Q: The target is an OmpR/PhoB-type domain-containing protein from Pseudoalteromonas.

Target sequence: MNLSDKENTDFTFAVFGHYALNKRKRSLTFCGERVKVEPLIYDLLVYFIQHRDRVISRDELCREIWQQEYVDNNAINRAVSELRRSISKHTLEGEVIRTHYKKGYSFNLDVQLDPRPSLFKWLSRLFSQTVLNKGKLT

Starting minibinder: SKLIERLIKPLKKILSPIFPKNELFSKGYLKMSDEELEERLYDAISVVLYSKDTSEEAKEELKKVMKKIEEEMKEEQ

A model of the two together, with the target as the first chain:
């Protein structure tokens, strides 16, 4: 069985530094404020979290993120640069995404992967019981 | 309304010192959709509960506030 399949099923929510990533909502926040990221950049972040603390080669990113054998190096560099800008803006120590010369990139921040469906269900129940949510459920 | 204020205000006391710039706790929530409010609360609560930067005292206080909110919402049904 492929480890990637198990990591995908074990990961619905991630906390790293002051960021929160919610895969169900496809959202990223920093200190509770939404950080807008393009879908490709978001998928890149999810992949780095799933494969954190190892070097991910450019060839691997081509196959897994772009789903192609070849992607222009400028496109890869731009995607990684945009991701860095989106997640290394505040309070994270060191480089969150480290470049390994001639080898690739790694995601080097401690990540708490803990799908907490009870918290999601708790909030969903509260919002469905408040006036805020009732008009939207018709 | 009062239920919305009863949800946000007690959470604000715990979360606002950790997230001082968050619009959720500076009345920006009045302009947010329900879905945006839920998402922002989920993310803020998750950061407090899971972050290594959060003291255990703050985590326990947040859990107490969450339990109290749930109890108050049940009484109003």
């Amino acid at each position: 069985m492929n480890l990637s399949d198990k990591e995908n099923t074990d990961f619905t929510f991630a906390v790293f530094g002051h960021y929160a990533l919610n895969k169900r909502k496809r959202s990223l926040t920093f200190c509770g404020e939404r950080v807008k990221v393009e879908p490709l950049i978001y998928d890149l972040l999810v992949y780095f979290i799933q494969h954190r603390d190892r070097v991910i080669s450019r060839d691997e990113l081509c196959r897994e993120i772009w789903q192609q054998e070849y992607v222009d190096n400028n496109a890869i560099n731009r995607a990684v640069s945009e991701l860095r800008r989106s997640i290394s803006k505040h309070t994270l120590e060191g480089e969150v995404i480290r470049t390994h010369y001639k080898k690739g990139y790694s995601f080097n921040l401690d990540v708490q992967l803990d799908p907490r469906p009870s918290l999601f269900k708790w909030l969903s129940r509260l919002f469905s019981q408040t006036v805020l949510n009732k008009g939207k459920l018709t | 309304s009062k239920l919305i204020e009863r949800l946000i205000k007690p959470l604000k006391k715990i979360l606002s010192p950790i997230f001082p710039k968050n619009e959720l706790f500076s009345k920006g929530y009045l302009k947010m959709s329900d879905e945006e409010l839920e998402e922002r609360l989920y993310d803020a609560i998750s950061v407090v509960l899971y972050s290594k930067d959060t003291s255990e005292e703050a985590k326990e206080e947040l859990k107490k506030v969450m339990k109290k909110i749930e109890e108050e919402m049940k009484e109003e049904q």

A: Nothing here is measured in a lab; every structure and every outcome is a computer prediction.

Q: True or false: p.Lys74Glu in the binder strengthens predicted binding.

A: False; predicted binding is essentially unchanged. Neither Lys nor Glu at this helix 4 position keeps steady contact with the target, which probably explains why reversing the charge matters so little. The starting design remains the current lead.

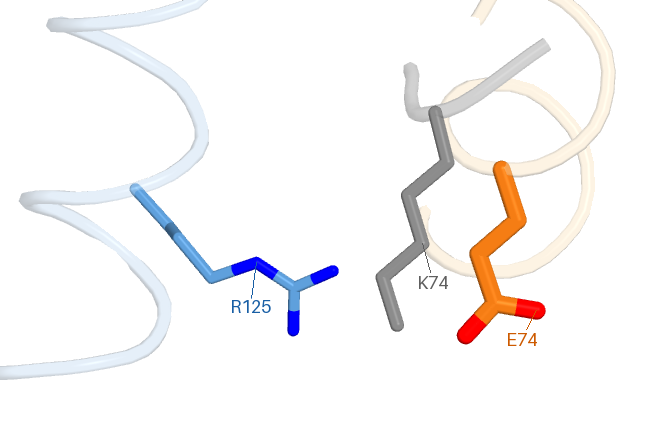
The binder's p.Lys74Glu near target Arg125, with the old side chain gray, the new one orange and target residues blue. Only one of the repeated predictions is pictured each time, with dashes for its possible hydrogen bonds; the text counts only contacts that most of the models share.

Q: Is p.Glu38Phe expected to increase affinity?

A: No change is expected. In helix 3, Glu38 rests against target Leu123 and Phe127 and hydrogen-bonds to Ser124. Phe gives up the hydrogen bonding but lies against all three, plus Phe120. The extra nonpolar contact may simply offset the polar loss.

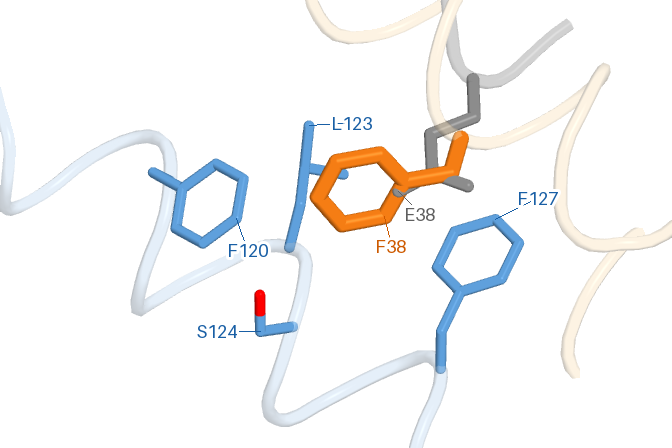
The p.Glu38Phe mutation with target Phe120, Leu123, Ser124 and Phe127.

Q: In the model, does p.Phe19Leu tighten or loosen the complex?

A: Neither. This residue lies in the loop after helix 1, and both side chains touch target Cys31. That contact apparently needs no aromatic ring.

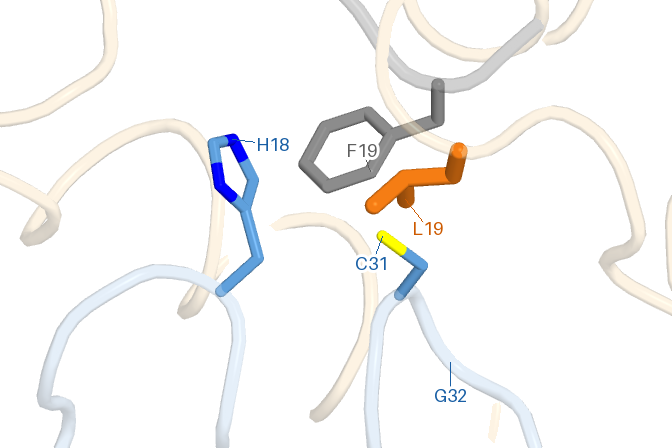
The p.Phe19Leu mutation with target His18, Cys31 and Gly32.

Q: True or false: p.Tyr42Phe improves predicted binding.

A: False; the prediction is about the same. Either ring projects from helix 3 into a hydrophobic cluster of target Phe13, Leu119, Phe120 and Leu123, so the hydroxyl seems dispensable.

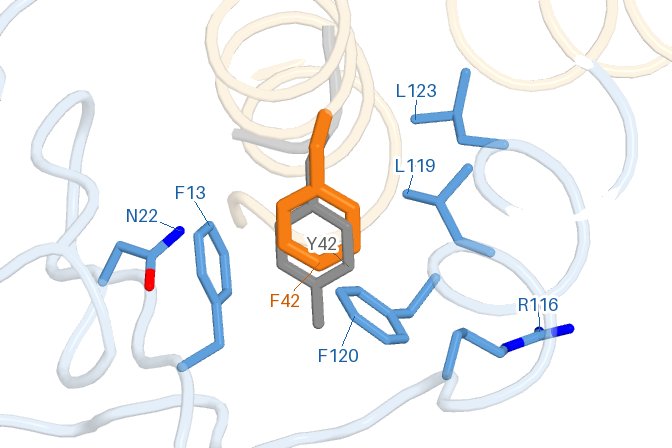
The p.Tyr42Phe mutation with target Phe13, Leu119, Phe120 and Leu123.

Q: Should we expect higher affinity from p.Asp43Asn?

A: No, similar affinity is expected. Asp43, in helix 3, only grazes target Phe13, Asn22 and Thr29. The neutral Asn settles against Phe13 and Ala20, but binder Tyr50 loses contact with target Val15, and no net benefit emerges.

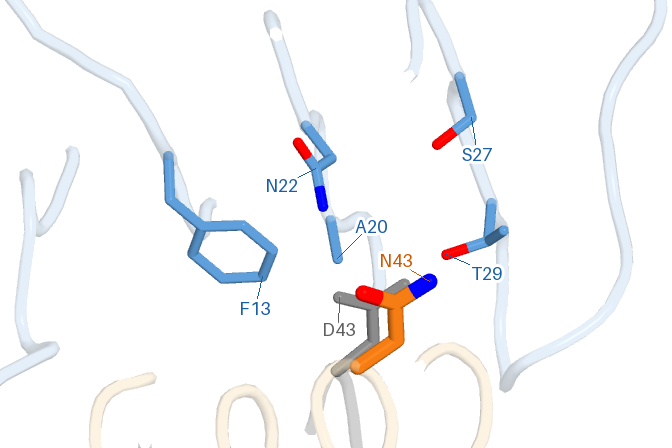
The p.Asp43Asn mutation with target Phe13, Ala20, Asn22 and Thr29.

Q: Does p.Leu7Glu make the modelled complex tighter or looser?

A: Neither. Leu7, in helix 1, touches target Phe127, whereas Glu leans on Leu126, and binder Leu11 picks up target Trp122. A charge is usually a poor match for such greasy neighbours, but the rearranged contacts may compensate.

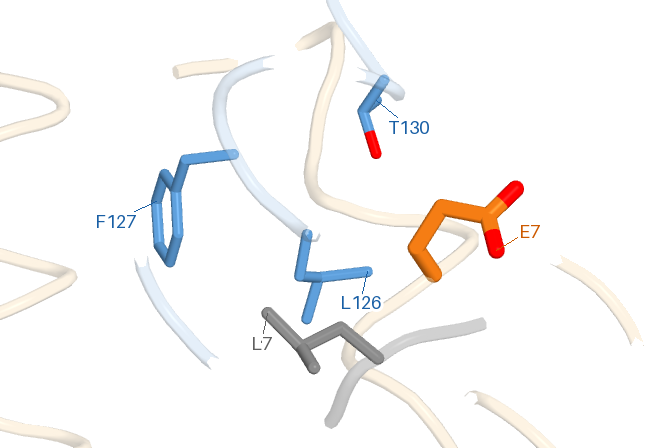
The p.Leu7Glu mutation with target Leu126, Phe127 and Thr130.

Q: True or false: p.Asp34Asn is predicted to strengthen binding.

A: False; predicted binding hardly moves. Asp34, in helix 3, contacts target Phe127 and Lys136, while Asn keeps only Phe127. The charge and the lysine contact seem to add little. With no mutation carried forward so far, the starting design is still the current lead.

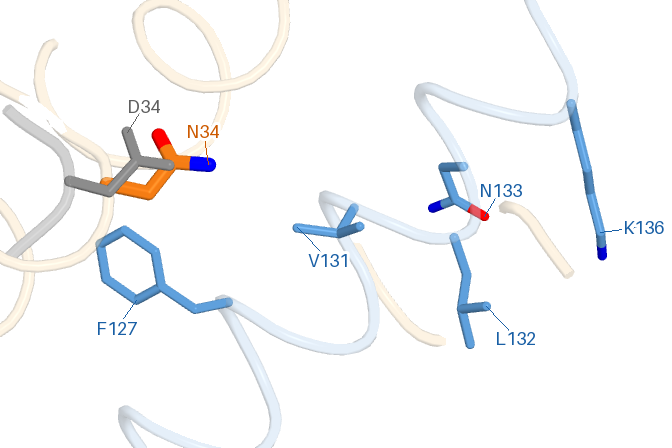
The p.Asp34Asn mutation with target Phe127 and Lys136.

Q: Is p.Phe19Met expected to raise affinity?

A: Yes, a large increase is expected. Where Phe touches only target Cys31, Met reaches Phe30, Cys31 and Glu33. Binder Leu15 also gains Cys31 and binder Ile18 gains Phe30, although binder Glu23 ends up near the like-charged target Glu33.

Since Leu at position 19 brings no gain, losing the ring cannot be the whole story. The flexible, unbranched Met plausibly lets this stretch of the binder settle more closely against the target's strand and loop. This variant becomes the current lead.

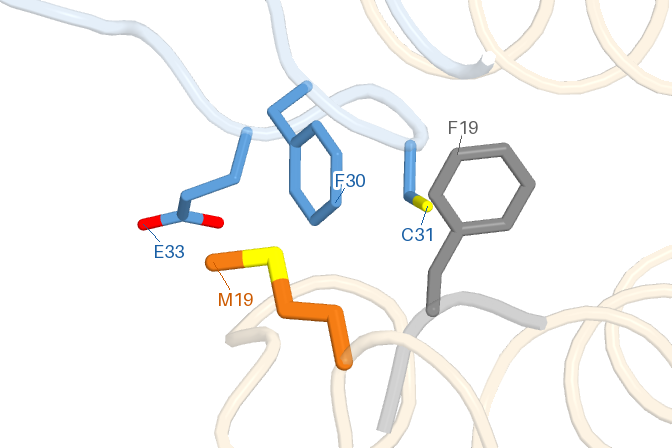
The p.Phe19Met mutation with target Phe30, Cys31 and Glu33, the old binder overlaid on the new pose.

Q: In the model, does adding p.Leu37Phe tighten or loosen the complex?

A: It loosens the modelled complex greatly. Leu37, in helix 3, sits against target Phe127. The variant has no reliably predicted arrangement on the target, so there are no new contacts to interpret. The larger, rigid ring may not fit, but that is conjecture. Leu37 stays.

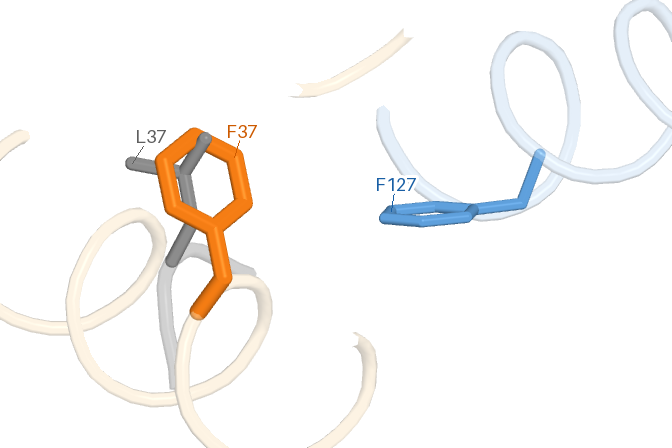
The p.Leu37Phe mutation with target Phe127.

Q: True or false: p.Ser1Leu strengthens predicted binding.

A: False; predicted binding gets weaker. At the binder's N-terminus, Ser and Leu alike only brush target Thr130, so the contacts do not explain the drop. Ser1 stays.

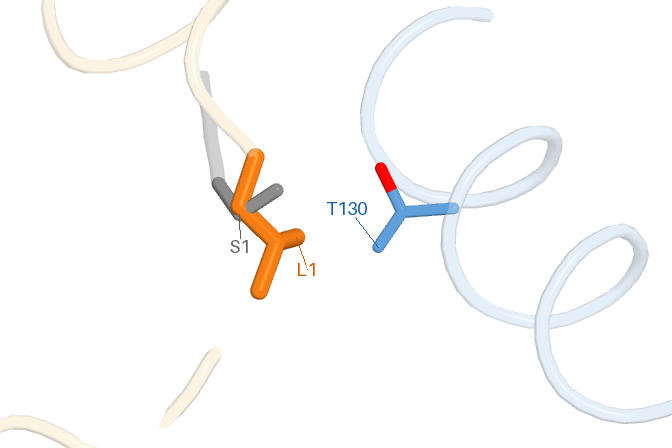
The p.Ser1Leu mutation with target Thr130.

Q: Is an affinity gain expected from p.Asp53Tyr?

A: Yes, an increase is expected. In the current lead, Asp53, in the loop after helix 3, only skims target Gly17 and His18. Tyr lies against Gly17, Leu92 and Leu109. Its broad ring probably covers a nonpolar patch that a short, charged side chain cannot use. This variant, carrying Met19 and Tyr53, becomes the current lead.

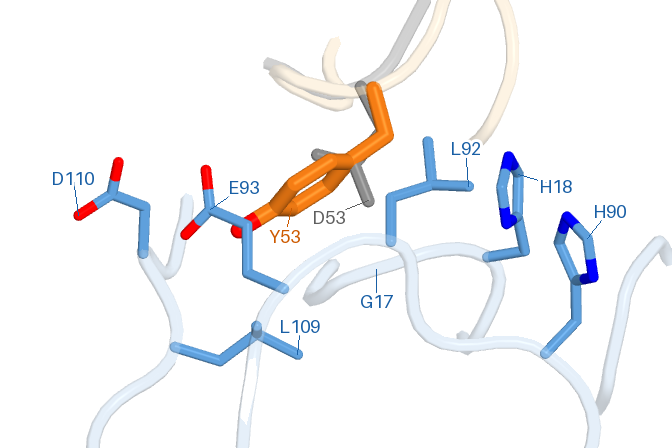
The p.Asp53Tyr mutation with target Gly17, His18, Leu92 and Leu109.

Q: Does p.Arg6Met tighten or loosen the modelled complex?

A: Neither. This helix 1 position has no lasting target contact with either side chain. Elsewhere, binder Ser1 leaves target Thr130 and binder Glu70 loses its salt bridge to target Arg125, apparently at little cost.

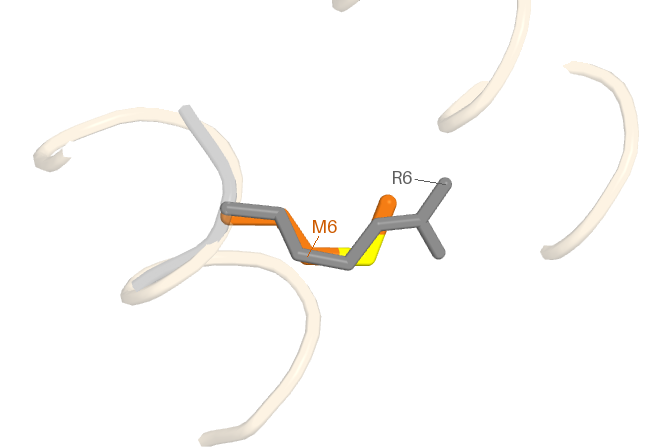
The p.Arg6Met mutation, with no target residue close enough to be drawn.

Q: True or false: p.Ile45Ala improves predicted binding.

A: False; predicted binding stays about level. Ile45, in helix 3, touches target Leu119 and Leu123, and the smaller Ala keeps only Leu119. Binder Leu49 now meets Leu119 too, which may make up for the lost bulk.

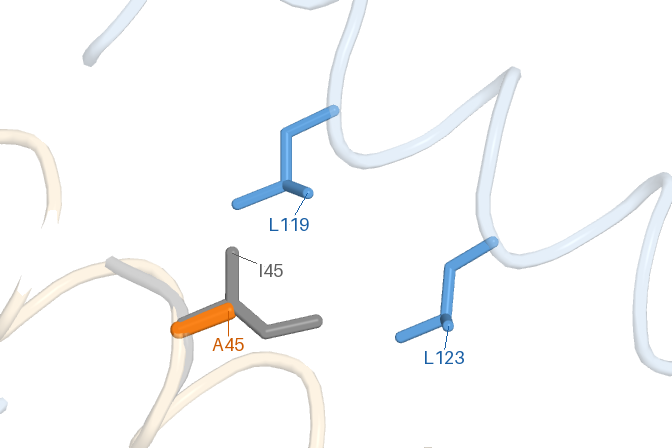
The p.Ile45Ala mutation with target Leu119 and Leu123.

Q: Is p.Glu39Asp expected to increase affinity?

A: No change is expected. In the current lead, Glu39 reaches from helix 3 to form salt bridges with target Lys25 and Arg34. The shorter Asp holds only Lys25, suggesting that the bridge to Arg34 is expendable.

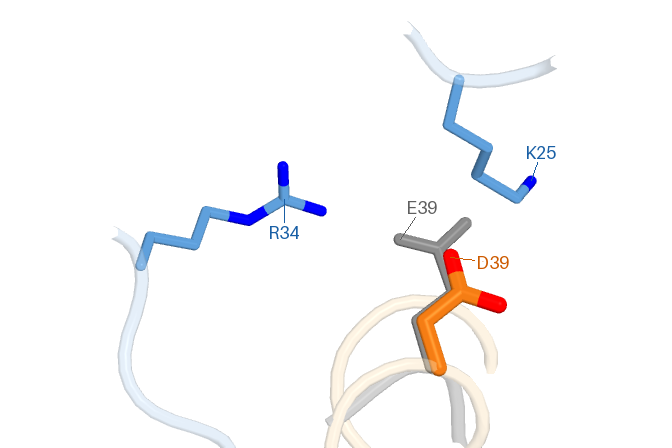
The p.Glu39Asp mutation with target Lys25 and Arg34.

Q: In the model, does p.Tyr53Trp tighten or loosen the complex?

A: Neither. Trp keeps target Gly17 and Leu109 and trades Leu92 for His18 and His90. Either aromatic side chain seems able to cover this patch, with no advantage to the larger one. Tyr53 stays.

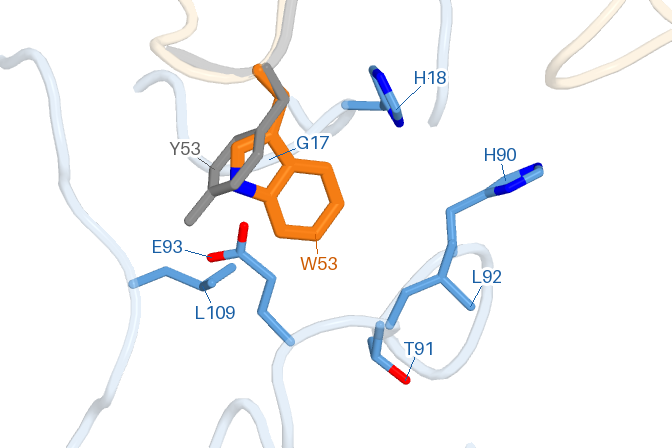
The p.Tyr53Trp mutation with target Gly17, His18, His90, Leu92 and Leu109.

Q: True or false: p.Leu7Val strengthens predicted binding.

A: False; predicted binding is much the same. In the current lead, Leu7 rests on target Trp122, and the smaller Val does too, while binder Met66 gains a backbone hydrogen bond to Trp122. Together with the earlier Glu variant, this suggests a tolerant position. Leu7 stays.

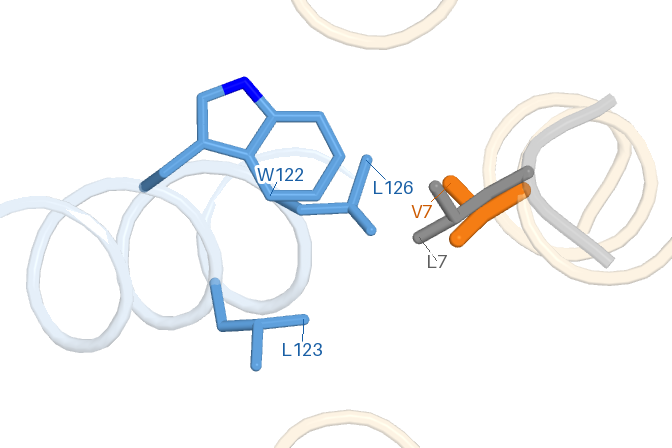
The p.Leu7Val mutation with target Trp122, Leu123 and Leu126.

Q: Which design comes out best overall?

A: The one carrying p.Phe19Met and p.Asp53Tyr. It is predicted to bind far better than the starting design, and its interface is modelled with confidence.

Its sequence: SKLIERLIKPLKKILSPIMPKNELFSKGYLKMSDEELEERLYDAISVVLYSKYTSEEAKEELKKVMKKIEEEMKEEQ

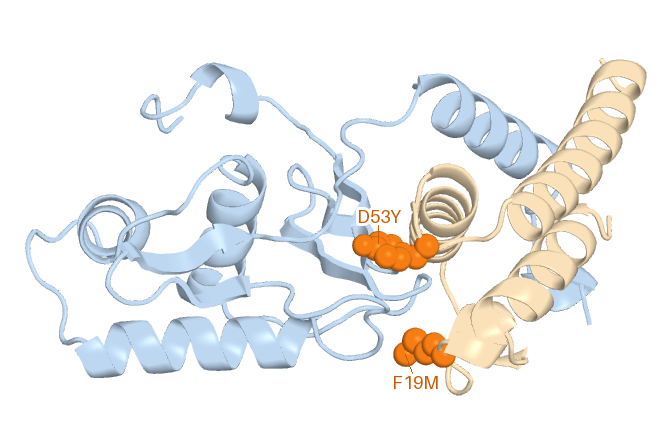
The whole final complex, with the target pale blue, the binder pale orange and the side chains that differ from the start as orange spheres.

Q: What does this target want from a binder?

A: The predictions favor nonpolar coverage of the target's helical stretch from Leu119 to Phe127, supported by two loop contacts. Binder Leu37, Leu41, Tyr42 and Ile45 meet that stretch from helix 3, with Tyr42 also reaching target Phe13. Binder Leu3, Ile4 and Leu7 in helix 1 and Met66, Ile69 and Met73 in helix 4 add contacts around target Trp122 and Leu126, though most of these positions are untested.

In the loops, the predictions favor a flexible Met over Phe or Leu at binder position 19, against target Phe30, Cys31 and Glu33. At position 53 they favor an aromatic, Tyr or Trp, over Asp, against target Gly17 and Leu109.

There is latitude elsewhere, at least one mutation at a time: position 42 accepts Tyr or Phe, 45 accepts Ile or Ala, 38 accepts Glu or Phe, and 39 accepts either acid facing target Lys25. Changing the charge at 6, 7, 34, 43 or 74 brings no predicted gain. The mutations to avoid are Leu at position 1 and, above all, Phe at position 37, where the predictions favor keeping Leu against target Phe127.